# Designing a minibinder against the sigma factor SigD

The target was the ECF RNA polymerase sigma factor SigD from Planctomycetia.

Target sequence: MDATQTRTLQTESARSRAELARNWVKVQPSLMAFVVASTPQFSDAEDLLQDVAAEIAIRYDEYDNSRPFLPWALWIAKIKIADFYRGKRRDRVLFMGEAMDALADACSRVQQLMTEERDLLEYCLDQLTERSRRLLGLRYSDDLKPKQIADELGTSMGSVRVTLSRIRTTLMDCVQKRAAGEANVGN

Starting binder sequence: MTEEEIIIEFLEDHKEVFDNNPGESGLLPAYFAAYFLVRAFVKEGLLDKDKGKEIKDYLSRKIRE

Co-folded model of the target and the binder:
Amino acid sequence: MDATQTRTLQTESARSRAELARNWVKVQPSLMAFVVASTPQFSDAEDLLQDVAAEIAIRYDEYDNSRPFLPWALWIAKIKIADFYRGKRRDRVLFMGEAMDALADACSRVQQLMTEERDLLEYCLDQLTERSRRLLGLRYSDDLKPKQIADELGTSMGSVRVTLSRIRTTLMDCVQKRAAGEANVGN
Amino acid sequence: MTEEEIIIEFLEDHKEVFDNNPGESGLLPAYFAAYFLVRAFVKEGLLDKDKGKEIKDYLSRKIRE
């Protein structure tokens, strides 16, 4: 393989990795909800989501970028969840096969609606002050505990917890208000 | 089981997971993801409107906790 062919393949691979990163960010909350929906224990859901993320990265060159990413990611998740149930010898038949296929199919059918929900969340996040978005990011994106945040900001752990609770309430109120506005318009 | 019943059973099993993980935990993105999935399922006719409201109300409480 000559140097030109090698450089072309390397450029396509780098583009694919950048595309994966963007796609992952967009679908992670929806993918997490599906994985959580398909497992009875949160610790299992976290492990599975990590396995799904790894499998998606390994197999990303198989993804047809002319098609929506979430349905493909859900297909990968189904494979990993099936492997999980086989490995744990779980006898809960209702959580296997047909039920999981039905849930994944339902998630695929609502892809356009989920894009709208992502935009709704982004709008509501943008209505928060910069300080509130930063605090939310420290807790939920950076996974800092309230004590670590309090130490960094020079305040009390109790103050951080109260403030985070108010931010979550403000965010949920925004989401619910816009959802109610959609229902009124759709009438 | 109907498709709707399958979806409801999966969502109700997640209630147990959410009950065991308080709202201030790291689960906030999952709570919102589930909330939006339920909204989308109701809009698509895959989930009964009254059942969807029940689940959304529960998730809303967990998000605020």
């Amino acid at each position: 393989m000559d140097a030109t062919q090698t450089r072309t393949l390397q450029t396509e691979s780098a583009r694919s990795r950048a595309e994966l990163a963007r796609n992952w960010v967009k679908v992670q909350p929806s993918l997490m909800a599906f994985v959580v929906a398909s497992t009875p224990q949160f610790s299992d859901a976290e492990d599975l989501l990590q396995d799904v993320a790894a499998e998606i990265a390994i197999r990303y060159d198989e993804y047809d970028n002319s098609r929506p990413f979430l349905p493909w990611a859900l297909w990968i998740a189904k494979i990993k969840i099936a492997d999980f149930y086989r490995g744990k010898r779980r006898d809960r038949v209702l959580f296997m096969g047909e039920a999981m296929d039905a849930l994944a199919d339902a998630c695929s059918r609502v892809q356009q609606l989920m894009t709208e929900e992502r935009d709704l969340l982004e709008y509501c996040l943008d209505q928060l002050t910069e300080r509130s978005r930063r605090l939310l990011g420290l807790r939920y994106s950076d996974d800092l505990k309230p004590k670590q945040i309090a130490d960094e900001l020079g305040t009390s752990m109790g103050s951080v917890r109260v403030t985070l609770s108010r931010i979550r309430t403000t965010l949920m109120d925004c989401v619910q208000k816009r959802a109610a506005g959609e229902a009124n318009v759709g009438n | 089981m109907t498709e709707e019943e399958i979806i409801i059973e999966f969502l109700e099993d997640h209630k147990e997971v959410f009950d065991n993980n308080p709202g201030e935990s790291g689960l906030l993105p999952a709570y919102f993801a589930a909330y939006f999935l339920v909204r989308a399922f109701v809009k698509e006719g895959l989930l009964d409107k009254d059942k969807g409201k029940e689940i959304k109300d529960y998730l809303s409480r967990k998000i605020r906790e």

All structures and changes in binding described here were computed predictions, not measurements.

## Trial 1: E9S+Y35E+R64K

Binder Y35 lay against target M172 and V175, while E9 had no lasting partner. Binder R64 touched target T169 and M172, formed a salt bridge with D173 and hydrogen-bonded to Q176. The combined mutations tended to worsen predicted binding greatly. The variant could not be placed reliably, although a charge at position 35 plausibly suited its hydrophobic surroundings poorly.

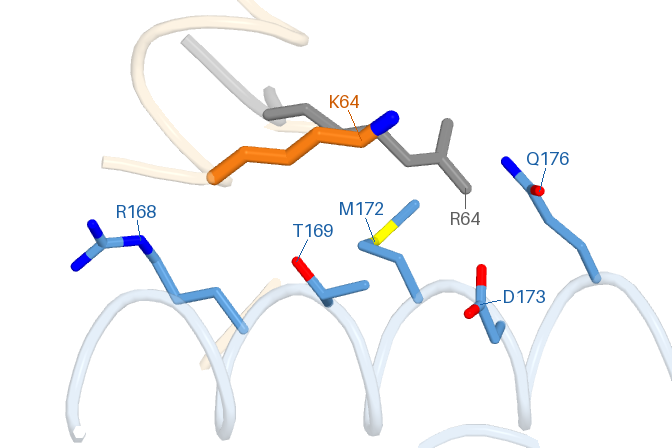
R64K is shown with the old side chain gray, the new one orange, and target residues including M172, D173 and Q176 blue. Dashes in these pictures mark polar contacts in a single prediction; only those that persist from model to model count as bonds in the text.

## Trial 2: F10V+D13M+R64F

Binder F10 nestled against target S38, A99, M100 and L103, binder R64 paired with target D173, and binder D13 had no regular partner. Our calculations indicated that these mutations strongly disfavored complex formation. V10, M13 and F64 touched only target A37, F95 and T169, respectively. Lost aromatic packing and lost polar bonds may both have contributed.

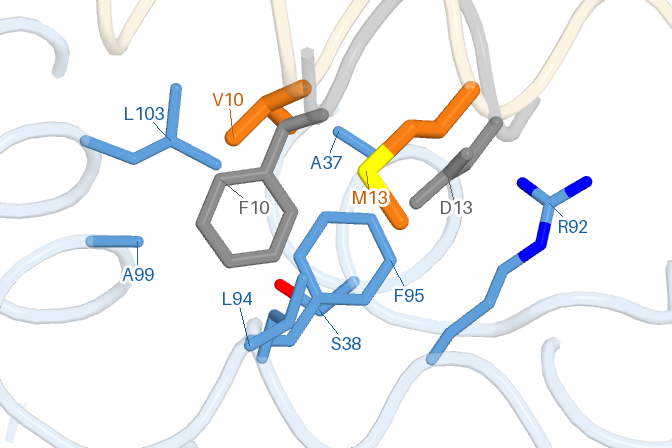
F10V and D13M are shown with target A37, F95, A99 and L103.

## Trial 3: F36K+K43G+I63Q

Binder F36 sat among target M114, E117, L121 and V175. Binder K43 paired with target E117 and E182, and binder I63 contacted target R168 and M172. When modeled, the three mutations appeared to impair binding severely. No dependable bound structure emerged, but placing lysine in a largely hydrophobic pocket was one likely cost.

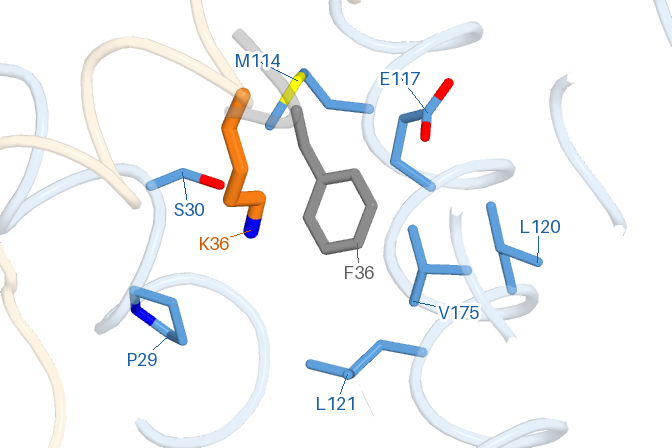
F36K is overlaid on the earlier design's pose, beside target M114, E117, L121 and V175.

## Trial 4: A40D

Binder A40, in helix 2, fitted against target V110, L113 and M114. A40D tended to make predicted binding much worse. The aspartate lost target M114 and approached the like charge of E117. This site probably needed a small nonpolar residue, since a carboxylate is costly to strip of water, especially beside another acid.

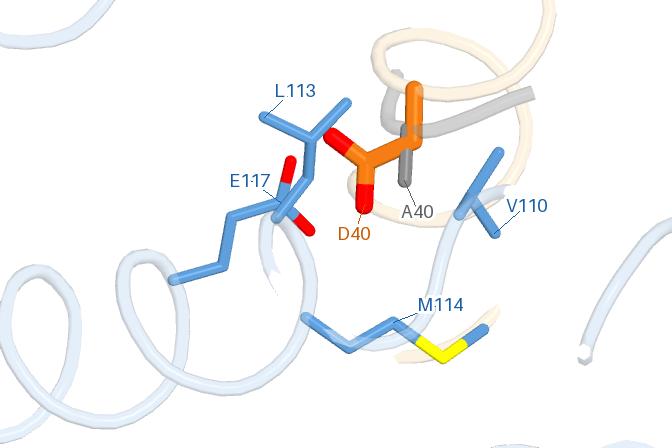
A40D is shown with target V110, L113, M114 and E117.

## Trial 5: D13L+E24F+F41L

Binder D13 lacked a steady partner, loop residue E24 bonded to target R139 and R161, and binder F41 covered target L103, A106, C107 and V110. Our calculations indicated that the mutations heavily disfavored complex formation. L13 found no partner, F24 met target F42, and L41 kept only target A106. The shrunken hydrophobic contact and the lost loop bonds were both possible causes.

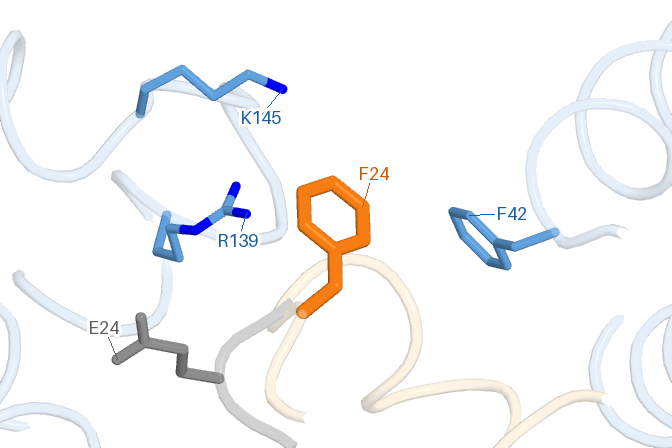
E24F is shown with target F42, R139 and K145, with the old binder overlaid on the new pose.

## Trial 6: R39M+R64V+E65D

Binder R39 formed salt bridges with target E117 and E182. At the binder's C terminus, R64 bonded to target D173 and Q176, and the E65 backbone to target R168. The modeled mutations appeared to impair binding. D65 kept the backbone bond, while M39 and V64 retained packing only, suggesting that the arginines' polar ends mattered.

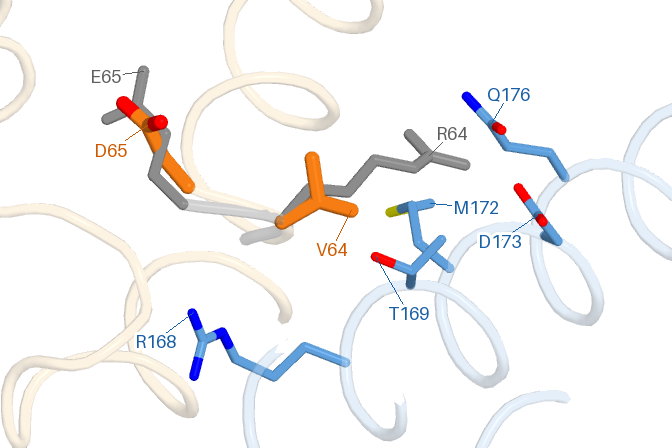
R64V and E65D are shown with target R168, M172, D173 and Q176.

## Trial 7: D13N

Binder D13, in helix 1, made no persistent contact with the target. D13N tended to improve predicted binding and became the working design. N13 rested against target A37, perhaps because a neutral amide is easier to bring against a nonpolar surface than a carboxylate.

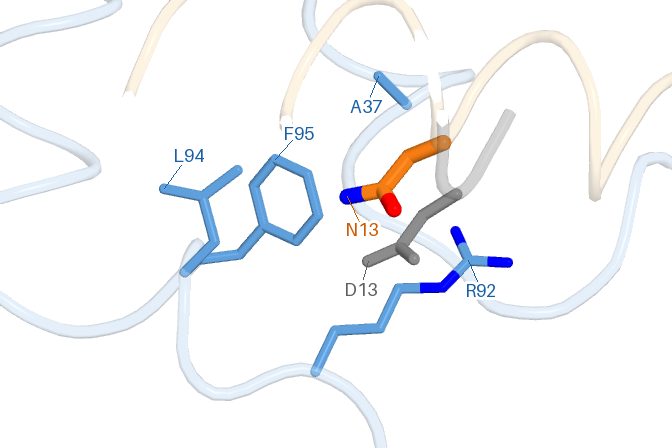
D13N is shown with target A37, R92, L94 and F95.

## Trial 8: G26F+F32I+F41L

Binder G26 grazed target F42 and E46. Binder F32 engaged target L121, L171 and M172, and binder F41 covered target A106, C107 and V110. Our calculations indicated that this combination disfavored complex formation. F26 reached target M32, V36, F42 and L49, but I32 scarcely met the target and L41 kept only target V110. The added ring apparently could not make up for those removed.

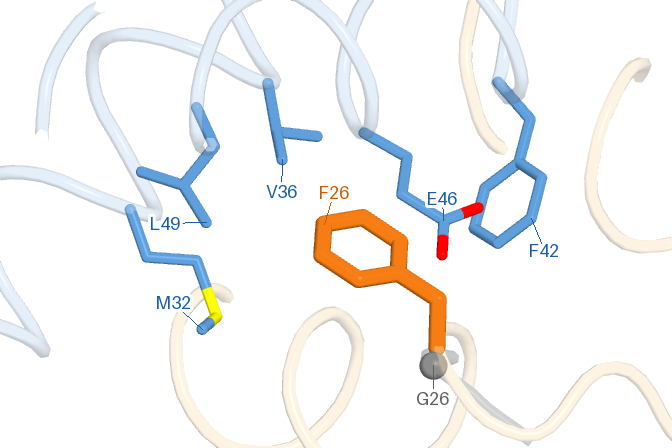
G26F is shown with target M32, V36, F42 and L49.

## Trial 9: A33D

Binder A33, in helix 2, touched target P29. When modeled, A33D appeared to leave binding essentially unaffected, and it was not kept. D33 still touched target P29, so this site seemed more tolerant of charge than position 40.

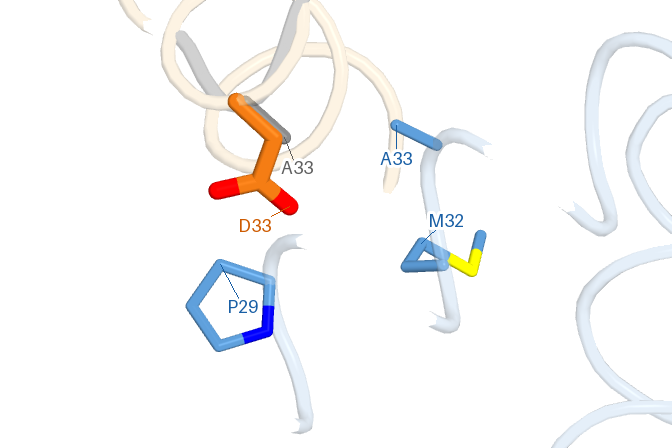
A33D is shown with target P29, M32 and A33.

## Trial 10: R64H

Binder R64, in helix 3, lay along target M172 and bonded to D173 and Q176. R64H tended to worsen predicted binding. H64 touched target T169 and M172 but made neither polar bond. Histidine, shorter and mostly uncharged, probably lacked the reach and charge that suited arginine here.

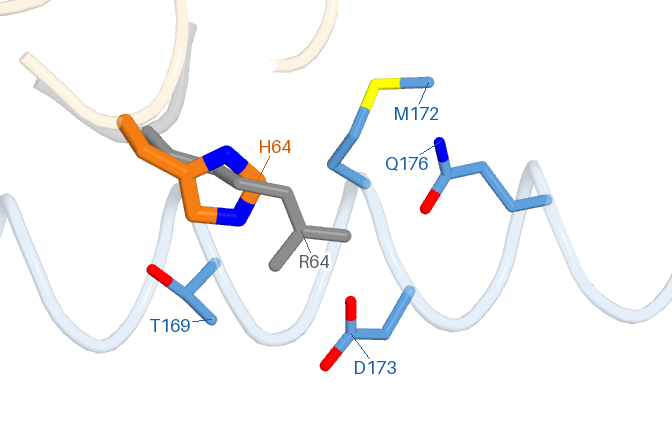
R64H is shown with target T169, M172, D173 and Q176.

## Trial 11: E24L

In the working design, binder E24 now leaned on target F42. Our calculations indicated that E24L was roughly neutral toward complex formation, and it was not carried forward. L24 had no lasting partner, suggesting that this loop side chain contributed little in this background.

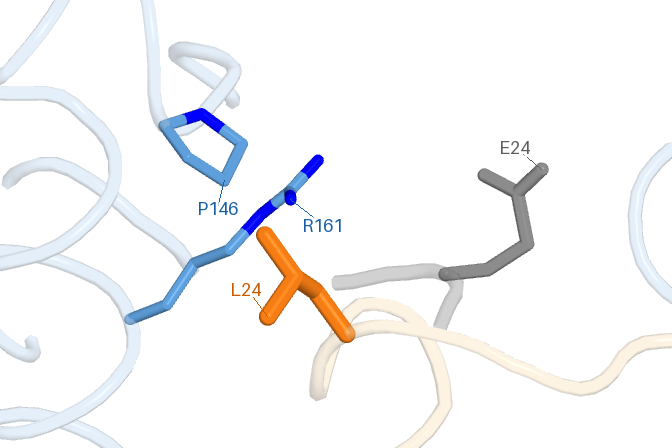
E24L is shown with target P146 and R161, with the old binder overlaid on the new pose.

## Trial 12: V17H+L28N+R39N

Binder V17 touched target V36 and F42, binder L28 met target Y140 and R168, and binder R39 paired with target E117 and E182. In the model, these mutations appeared to impair binding sharply. H17 hydrogen-bonded to the target P40 backbone, N28 touched target F42 and Y140, and N39 only brushed target E117. Giving up hydrophobic side chains and salt bridges probably outweighed the new bond.

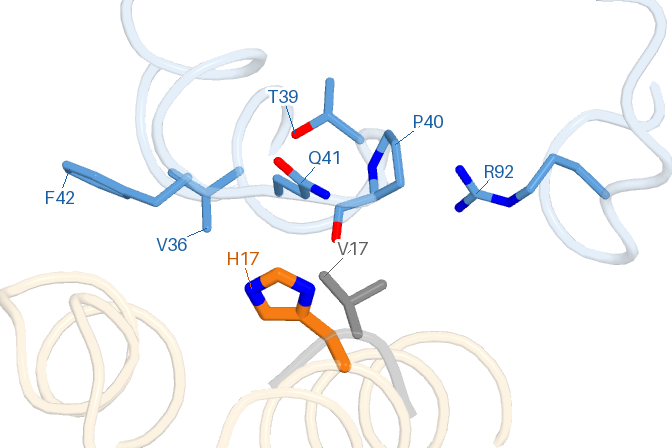
V17H is shown with target V36, P40, Q41 and F42.

## Trial 13: E3K+L27W+F41M

Binder E3 paired with target R109, binder L27 touched target F42, and binder F41 spanned target A106, C107 and V110. Together the mutations tended to worsen predicted binding. K3 paired with target D105 but sat near the positive R109, W27 bonded to the target P40 backbone, and M41 retained only target A106. Charge repulsion or thinner packing could explain the loss.

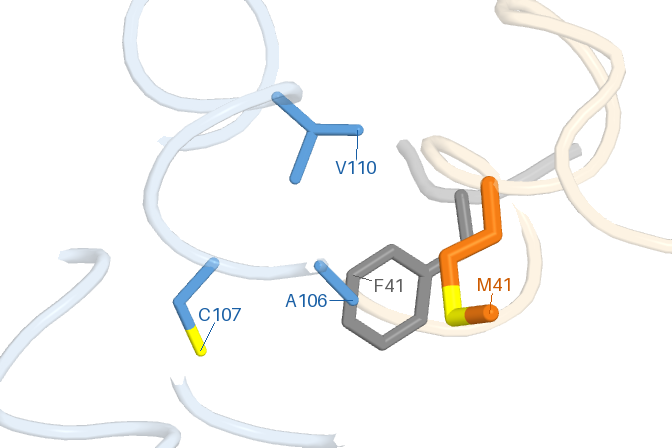
F41M is shown with target A106, C107 and V110.

## Trial 14: H14A+Y31Q+A33D

Binder H14 hydrogen-bonded to the target A33 backbone and touched V36 and A37. Binder Y31 had no regular partner, and binder A33 met target P29. Our calculations indicated that these mutations favored complex formation, and all three joined D13N in the working design.

A14 kept target A37, Q31 stayed unengaged, and D33 gained a salt bridge to target R118. Binder N13 added hydrogen bonds to the backbone of target V36 and T39, and binder F10 reached target L94. The smaller residue at position 14 may have let helix 1 settle differently. Because A33D alone had been neutral, any benefit from it presumably depended on its companions.

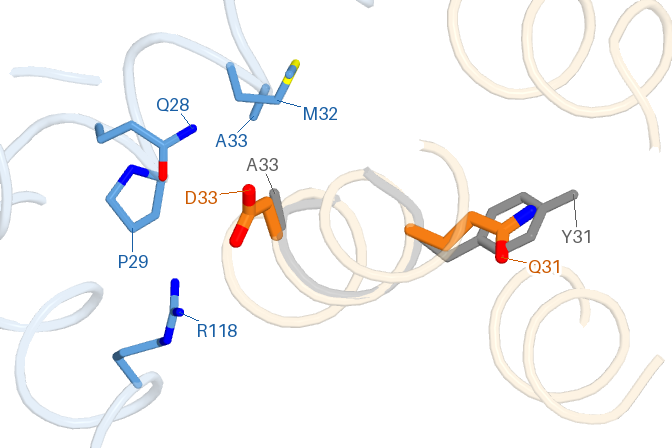
A33D and Y31Q are shown with target P29, M32 and R118.

## Trial 15: D33W

Binder D33 touched target P29 and paired with R118. When modeled, D33W appeared to impair binding. Tryptophan contacted both target residues but could not form the salt bridge, and some helix 1 contacts disappeared. Since alanine had earlier done as well as aspartate, bulk may have mattered alongside charge.

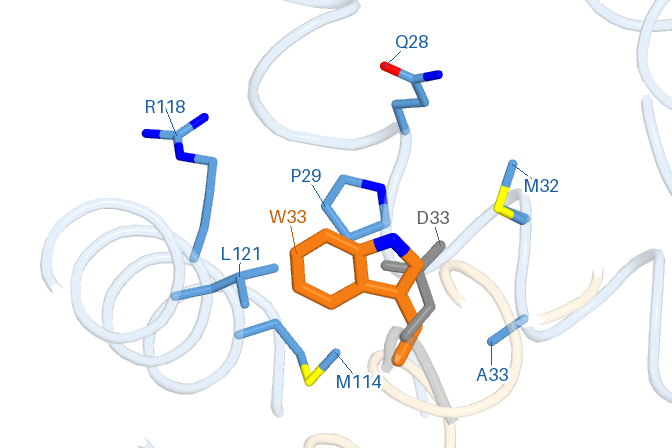
D33W is shown with target P29, M114, R118 and L121.

## Trial 16: A30I

Binder A30, in helix 2, sat against target M32 and F42. A30I tended to worsen predicted binding. I30 exchanged target F42 for V36, while binder I6, E9 and F10 lost or changed partners. The branched side chain may have nudged the binder out of its earlier fit.

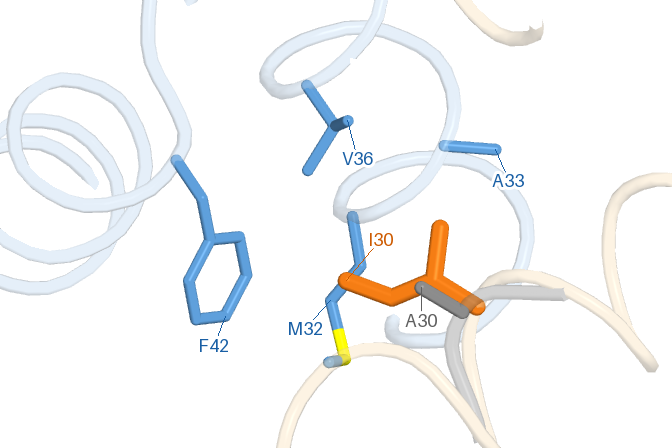
A30I is shown with target M32, A33, V36 and F42.

## Trial 17: A30L

Leucine replaced the same binder alanine beside target M32 and F42. Our calculations indicated that A30L disfavored complex formation. L30 likewise traded target F42 for V36, and helix 1 lost contacts with target L94, A99 and A102. The similar results for both isomers pointed to size rather than branching pattern.

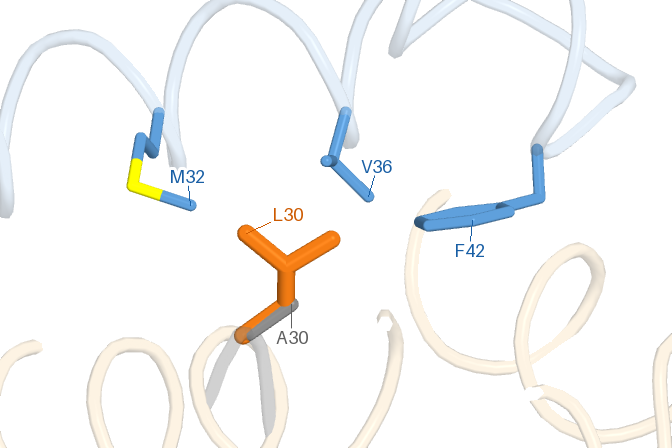
A30L is shown with target M32, V36 and F42.

## The final design and what SigD wants

The best design was D13N+H14A+Y31Q+A33D, which had a confidently modeled interface and was predicted to bind far better than the starting binder.

Final sequence: MTEEEIIIEFLENAKEVFDNNPGESGLLPAQFDAYFLVRAFVKEGLLDKDKGKEIKDYLSRKIRE

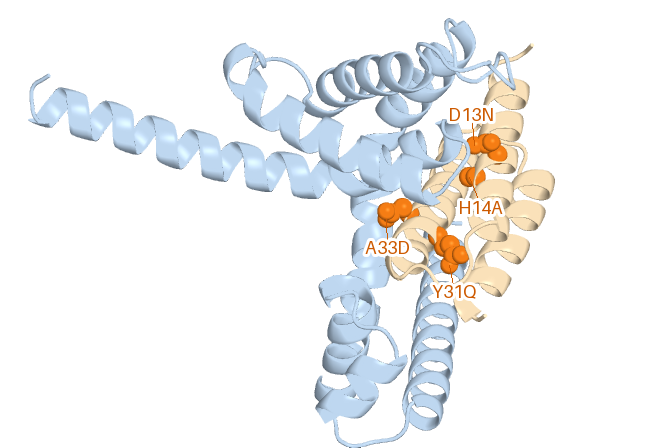
The whole final complex is shown with the target pale blue, the binder pale orange and the mutated side chains as orange spheres.

The predictions favored a hydrophobic core of binder F10, F32, F36 and F41, supported by V17, L28, Y35 and L37, although none of these was mutated alone. Around it, they favored long positive side chains facing target acids: binder R39 and K43 toward target E117 and E182 and, most clearly, binder R64 toward target D173.

They also favored a neutral amide at binder position 13 and, as a set, alanine at 14, glutamine at 31 and aspartate at 33 near target R118. Positions 30 and 40 did best with alanine. The changes to avoid, by these predictions, were added bulk at 30 or 33, an acid at 40, smaller replacements for the core phenylalanines, and loss of the arginine salt bridges.